# Mutating a minibinder against a 3-hydroxyacyl-ACP dehydratase

The starting design is a helical minibinder of 64 residues, set against the 3-hydroxyacyl-ACP dehydratase of Brumimicrobium aurantiacum. All structures and binding effects described here are computed, not measured.

Target sequence: MLLKGFYTIKEIVKVSEKEYNAFIHLNKDHEIFLGHFPGNPVVPGVCMVQVLKELTSEITAKKLIMNTSNNIKFMSLINPNTSPEIKLSITLNTDNEDIIKVKNICYIEDKIALKMSVKYSIL

Starting design: GIYITIDKKTGEIDLDKLKAKIFEILFGVSEEDKERVKKEVSKETIRTLGKIFLSLFNEEFLNQ

The binder's third helix lays Leu49, Ile52, Phe53 and Leu56 along the target helix running through Val46 and Gln50, and Leu56 also forms a backbone hydrogen bond with target Met66. In the first helix, the backbones of Ile25, Leu26 and Phe27 bond to target Val46, Gly45 and His36, respectively. Binder Val37 and Val41 rest on Phe37 in a target loop, while binder Glu59 forms a salt bridge with target Lys63.

Each candidate mutates the template, meaning the best binder so far, and is compared with it.

## 1. Lys34Arg/Ile52Leu/Ser55Tyr/Asn58Asp

Lys34Arg/Ile52Leu/Ser55Tyr/Asn58Asp is predicted to bind less well than the template. Binder Ile52 originally sits against target Leu2, Leu3, Val46 and Gln50, and Ser55 has a backbone hydrogen bond to target Lys53; the other two positions contribute little contact. The candidate cannot be placed reliably. A bulky tyrosine may crowd the interface, but the four effects cannot be separated.

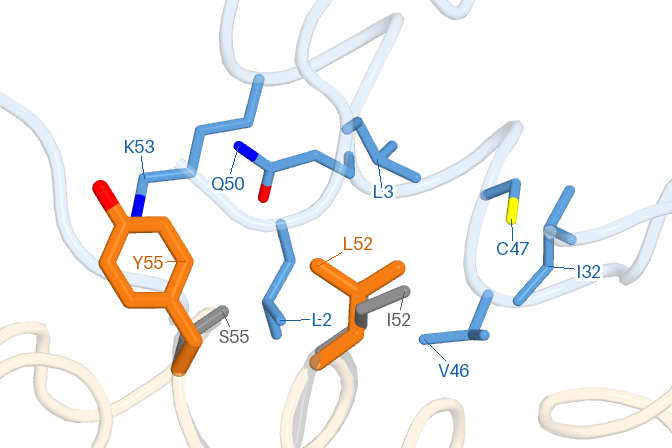
Ile52Leu and Ser55Tyr near target Leu2, Leu3, Val46, Gln50 and Lys53, with old side chains gray, new ones orange and target residues blue. Each close-up shows one of several predicted models, with close polar atoms joined by dashes; some don't hold up in repeat predictions, and the text doesn't count them.

## 2. Ile2Val/Leu49Pro

Ile2Val/Leu49Pro yields a much looser predicted binder, with no dependable pose. Binder Ile2 only grazes the target, whereas Leu49 nestles among target Ile32, Pro44 and Val46. Proline is the likelier cause, since it shortens that side chain and removes a backbone amide hydrogen within the third helix.

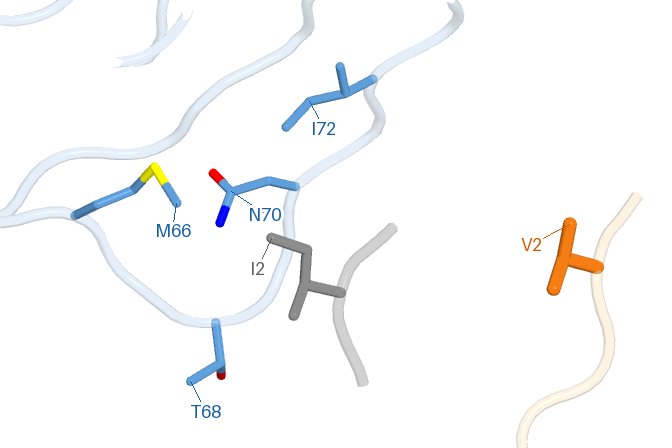
Ile2Val, overlaid on the template's pose, near target Met66, Thr68 and Asn70.

## 3. Ile25Lys/Leu26Phe/Val29Ala/Lys51Gln

If the binder acquires Ile25Lys/Leu26Phe/Val29Ala/Lys51Gln, the complex is expected to be far less stable. Binder Ile25 and Val29 cover target Ile72 and Leu77 in the template, while Lys51 only brushes the target. No convincing pose remains. A charge at 25 and a ring at 26 could disturb the backbone bonds to target Val46 and Gly45.

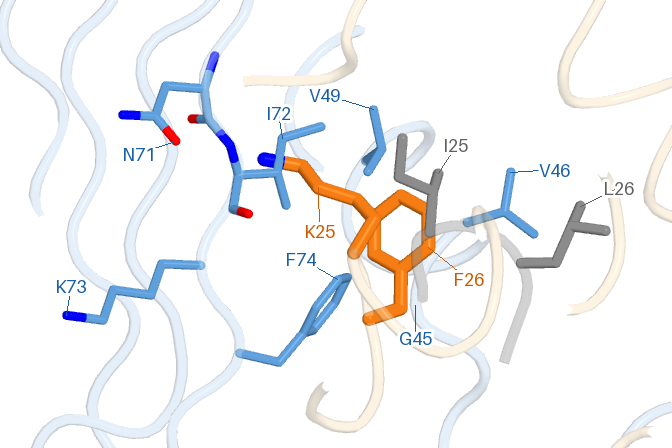
Leu26Phe and Ile25Lys, overlaid on the template's pose, near target Gly45, Val46, Ile72 and Phe74.

## 4. Glu40Asp/Leu49Gly

Glu40Asp/Leu49Gly hurts predicted binding and leaves the binder's placement uncertain. Binder Glu40 merely skims the target loop around Phe37. Glycine at 49 probably matters more, as it favors helices poorly and offers no side chain to target Ile32, Pro44 and Val46.

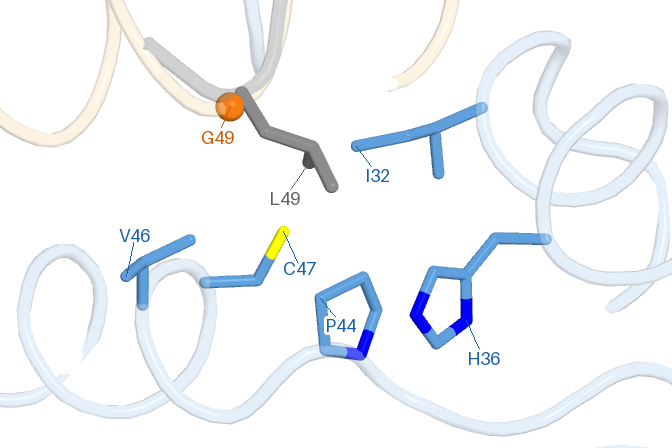
Leu49Gly beside target Ile32, Pro44 and Val46.

## 5. Ile52Lys/Ser55Gly

With Ile52Lys/Ser55Gly in place, the binder is predicted to fall far short of the template. Its pose is unresolved. Lysine brings a charge to the site where isoleucine meets the nonpolar target residues Leu2, Leu3 and Val46, and glycine may loosen the same helix.

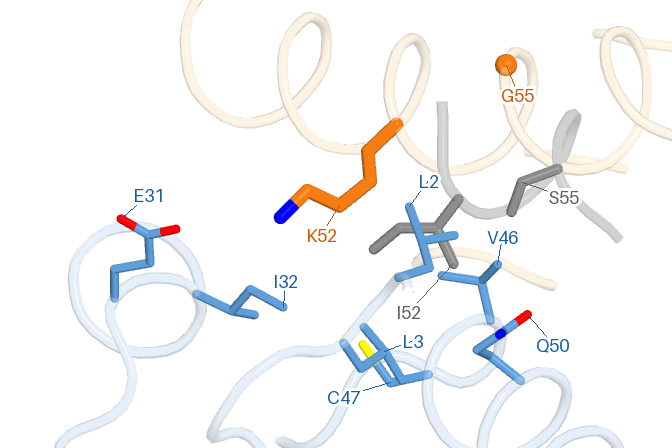
Ile52Lys and Ser55Gly near target Leu2, Leu3, Val46 and Gln50.

## 6. Ile25Arg/Phe27Trp

When Ile25Arg/Phe27Trp is introduced, the modelled complex is weaker and has no trustworthy arrangement. Arginine replaces the binder's hydrophobic contact with target Ile72, and tryptophan enlarges the ring lying against target His36. Either could displace the first helix.

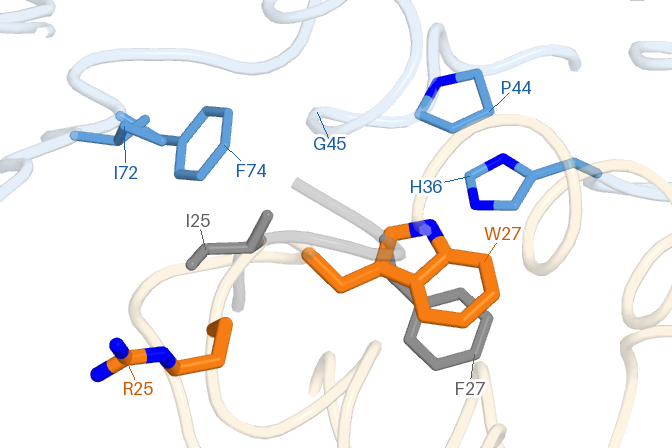
Phe27Trp and Ile25Arg near target His36, Pro44, Ile72 and Phe74.

## 7. Val41Met/Leu49Asp/Leu56Val/Phe57Ser

Val41Met/Leu49Asp/Leu56Val/Phe57Ser is expected to bind far worse than the template. All four original side chains touch the target: Val41 at target Phe37, Leu49 around target Val46, and Leu56 and Phe57 at target Met66. No reliable pose emerges, plausibly because aspartate puts a charge in a nonpolar site while valine and serine withdraw hydrophobic surface.

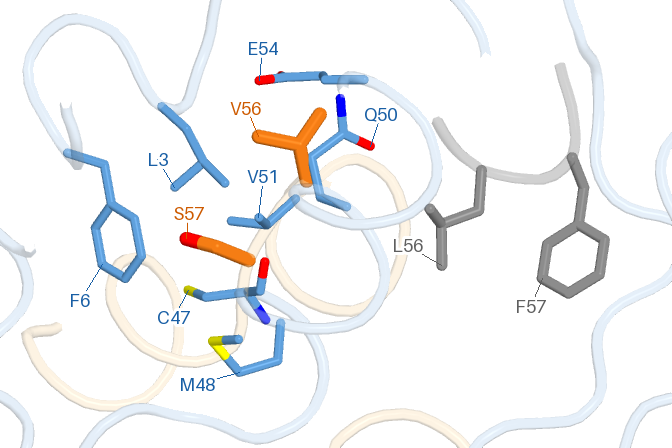
Leu56Val and Phe57Ser, overlaid on the template's pose, with target Leu3, Phe6, Cys47 and Gln50.

## 8. Ile52Leu/Glu59Gln

Ile52Leu/Glu59Gln yields a tighter predicted binder and becomes the template. Binder Leu52 keeps isoleucine's partners and also reaches target Cys47, perhaps because it branches farther from the backbone. Binder Gln59 gives up the salt bridge and lies along target Ile65, Met66 and Asn67. Elsewhere, the bond to target Gly45 passes from binder Leu26 to Ile25, Arg36 meets target Phe37, and the backbone bonds of Ser55 and Leu56 drop out. Neither mutation can claim the gain alone.

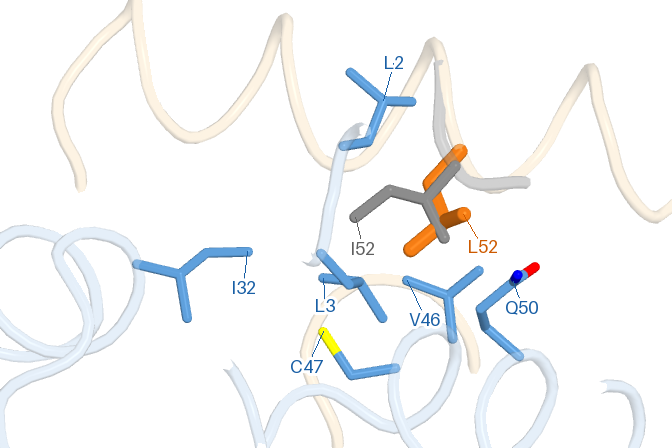
Ile52Leu among target Leu2, Leu3, Val46, Cys47 and Gln50.

## 9. Lys21Asp

Once the binder acquires Lys21Asp, the complex is predicted to be more stable, and the mutation is carried forward. The contacts do not explain this. Binder Lys21 hydrogen-bonds to the backbone of target Ile72, whereas aspartate has no lasting partner, and binder Ile25 and Leu56 also lose some packing. A negative charge might better suit the neighborhood of target Lys73, but that is conjecture.

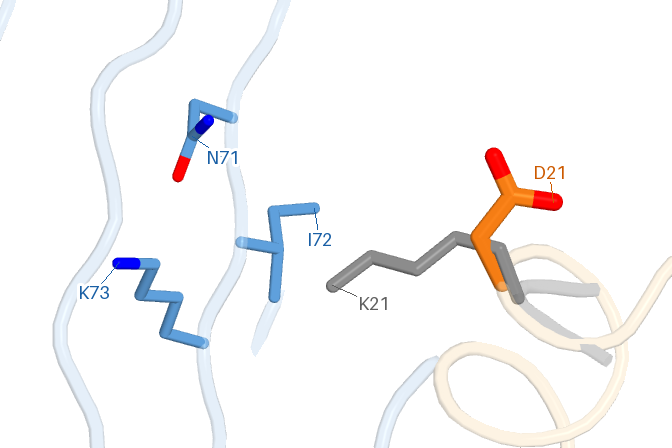
Lys21Asp near target Asn71, Ile72 and Lys73.

## 10. Phe61Leu

Phe61Leu neither appreciably helps nor hurts predicted binding, so the template stands. Both side chains rest on target Thr68, suggesting that this contact needs no aromatic ring. Binder Phe57 gains target Asn67, while binder Val41 loses target His36.

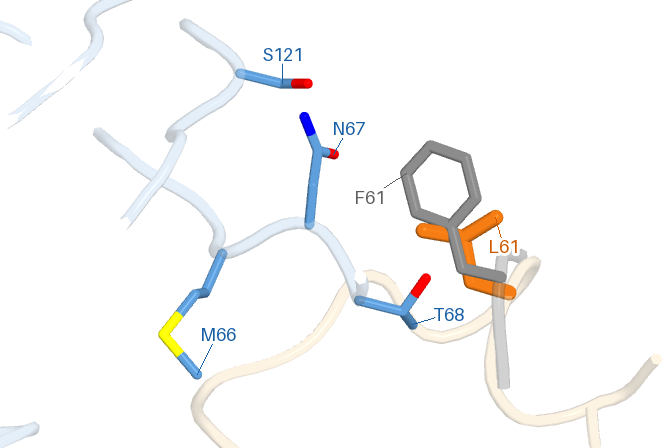
Phe61Leu near target Met66, Asn67 and Thr68.

## 11. Leu49Glu/Leu56Ala/Phe57Tyr/Asn58His

With Leu49Glu/Leu56Ala/Phe57Tyr/Asn58His in place, the binder is expected to underperform the template by a wide margin. No credible pose is found. Glutamate would bring a charge against target Ile32, Pro44 and Val46, and alanine is probably too short to replace leucine at target Val49, Gln50 and Lys53. The changes facing target Met66 and Ile65 may also contribute.

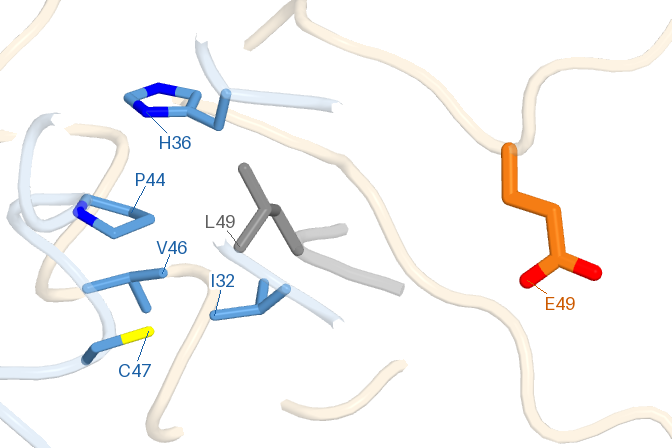
Leu49Glu, overlaid on the template's pose, beside target Ile32, Pro44 and Val46.

## 12. Glu12Arg/Leu49Pro/Asn58Ser/Phe61Leu

When Glu12Arg/Leu49Pro/Asn58Ser/Phe61Leu is introduced, the predicted complex is much weaker and its geometry uncertain. Binder Glu12 has no stable target contact, Asn58 touches target Ile65, and Phe61Leu alone is neutral. Suspicion again falls on proline within the third helix.

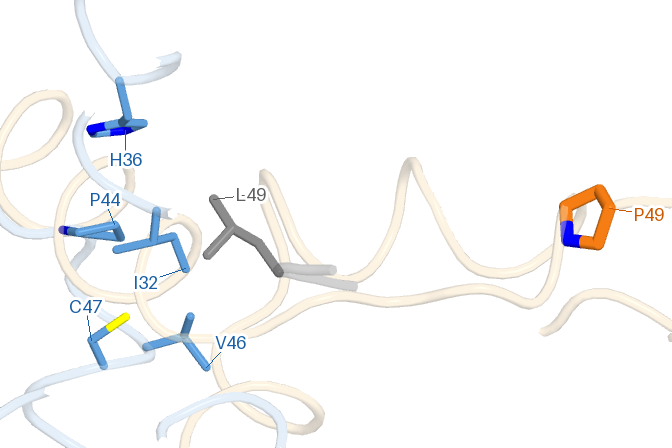
Leu49Pro, overlaid on the template's pose, beside target Ile32, Pro44 and Val46.

## 13. Phe27Trp/Glu40Leu

Phe27Trp/Glu40Leu is predicted to bind far less well than the template. Binder Trp27 keeps the backbone bond to target His36 and adds packing there, and Leu40 touches target Phe37 as glutamate does. However, binder Arg36 and Val41 both lose target Phe37, and Val41 also loses target His36. The bulkier ring may unsettle the fit around this loop, although the second mutation clouds that reading.

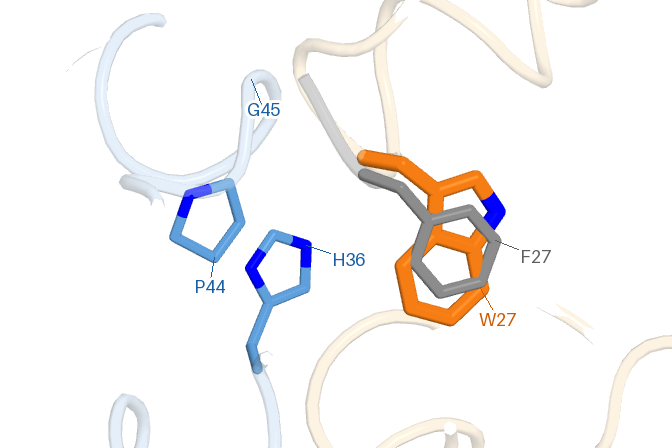
Phe27Trp beside target His36, Pro44 and Gly45.

## 14. Phe53Tyr/Gln59Glu

Phe53Tyr/Gln59Glu gives a binder predicted to hold the target more tightly, and it becomes the template. Binder Tyr53 retains the ring contact with target Val46. Binder Gln59, by now only grazing target Ile65, reverts to glutamate and restores the salt bridge with target Lys63. Binder Leu56 also regains packing on target Met66, and Phe57 extends to target Asn67 and Thr68. Charge pairing and better seating of the third helix could both contribute.

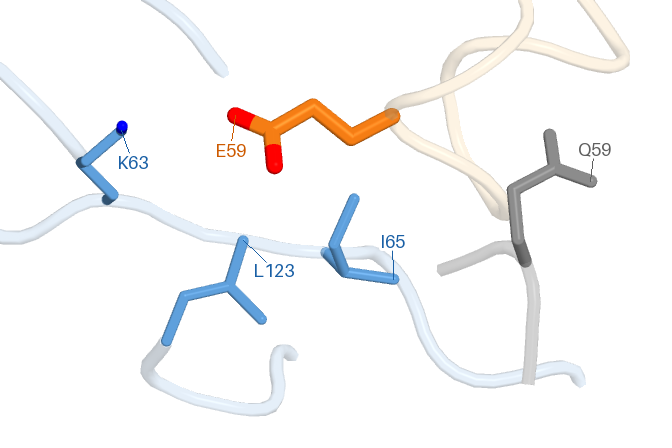
Gln59Glu, with the old binder overlaid on the new pose, near target Lys63, Ile65 and Leu123.

## 15. Lys51Arg

If the binder acquires Lys51Arg, the complex is expected to be about as stable as before, and the template is kept. Arginine rests on target Leu2, which lysine only brushes, but this charge-preserving exchange apparently adds little.

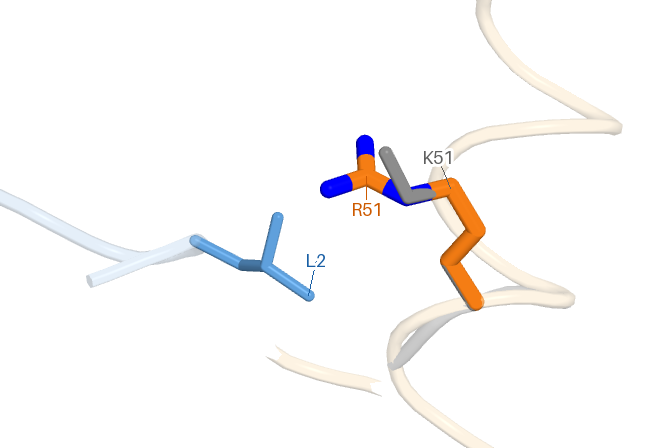
Lys51Arg beside target Leu2.

## 16. Phe27Tyr

Phe27Tyr severely hurts predicted binding. The backbone bond to target His36 persists, the ring packs there, and binder Leu26 gains backbone bonds to target Gly45 and Val46; only binder Glu24's contact with target Phe74 is lost. These contacts do not account for so large a decline. Together with the tryptophan candidates, the result suggests little room for anything larger or more polar than phenylalanine.

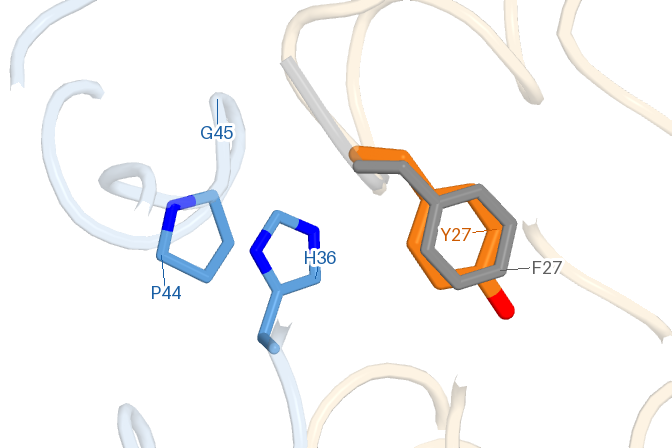
Phe27Tyr beside target His36, Pro44 and Gly45.

## 17. Glu24Ala/Lys34Glu/Leu52Ile/Phe57Tyr

With Glu24Ala/Lys34Glu/Leu52Ile/Phe57Tyr in place, the binder is predicted to trail the template by far. Binder Ala24 nearly loses target Phe74, and Ile52 lacks leucine's contacts with target Leu2 and Cys47. Binder Tyr57 keeps the same partners, and position 34 still has no steady one. Reduced packing at 24 and 52 is a plausible cause, though backbone bonds in the first helix also rearrange.

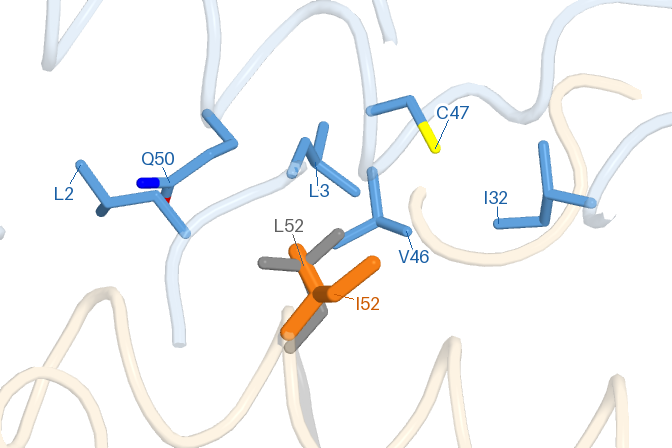
Leu52Ile among target Leu2, Leu3, Val46, Cys47 and Gln50.

## 18. Ser42Leu/Lys51Arg

When Ser42Leu/Lys51Arg is introduced, the modelled complex is far weaker and cannot be positioned with confidence. Binder Ser42 and Lys51 make only glancing contact with target Gly35 and Leu2. Because Lys51Arg alone is neutral, leucine appears poorly accommodated in this particular sequence, for reasons the contacts do not reveal.

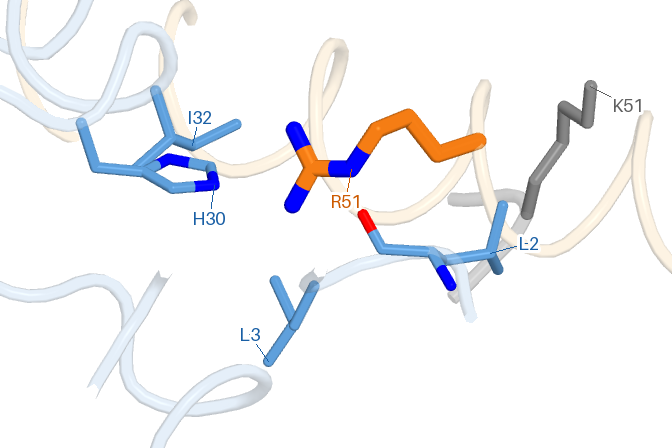
Lys51Arg, overlaid on the template's pose, near target Leu2, Leu3, His30 and Ile32.

## 19. Glu40Thr/Ser42Leu/Gly50Ala/Lys51Arg

Glu40Thr/Ser42Leu/Gly50Ala/Lys51Arg is predicted to bind better than the template and replaces it. Binder Leu42 now forms a backbone hydrogen bond with target Gly35 and covers target Gly35 and Pro38. Binder Thr40 keeps target Phe37, although Arg36 loses it, and Arg51 rests on target Leu2. Binder Ala50 has no steady target contact but may stiffen the third helix. Since two of these mutations fare badly as a pair, Thr40, Ala50 or both seem to make Leu42 workable.

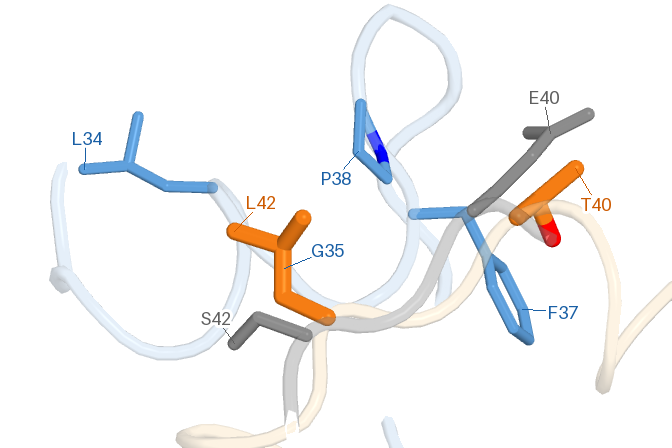
Glu40Thr and Ser42Leu against target Leu34, Gly35, Phe37 and Pro38.

## The resulting design

The best design carries Lys21Asp/Glu40Thr/Ser42Leu/Gly50Ala/Lys51Arg/Ile52Leu/Phe53Tyr. It is predicted to bind far better than the starting design, with a confidently modelled interface.

Final sequence: GIYITIDKKTGEIDLDKLKADIFEILFGVSEEDKERVKKTVLKETIRTLARLYLSLFNEEFLNQ

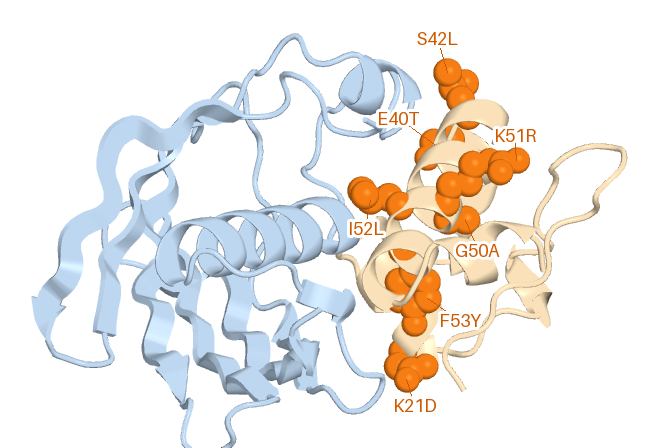
The final complex, with the target pale blue, the binder pale orange and side chains that differ from the start as orange spheres.

## What the target wants from a binder

The predictions favor a largely hydrophobic third helix against the target surface around Val46: leucines at binder positions 49, 52 and 56, and aromatic rings at 53 and 57. Every candidate with proline, glycine or an acid at 49 fares worse, as do those with lysine at 52 or a smaller residue at 56, though always alongside other mutations.

In the first helix, they favor binder Ile25, Leu26 and Phe27, whose backbones bond to target Val46, Gly45 and His36. Tyrosine at 27 is strongly disfavored, and tryptophan there or a positive charge at 25 is also best avoided. Aspartate is preferred to lysine at 21.

The target loop from Gly35 to Pro38 is best met by binder Val37, Thr40, Val41 and Leu42, with that leucine favored only in the company of Thr40 and Ala50. Positions 51 and 61 accept conservative exchanges. The salt bridge from binder Glu59 appears optional, since it is not among the final design's contacts, and an added contact does not by itself promise better predicted binding.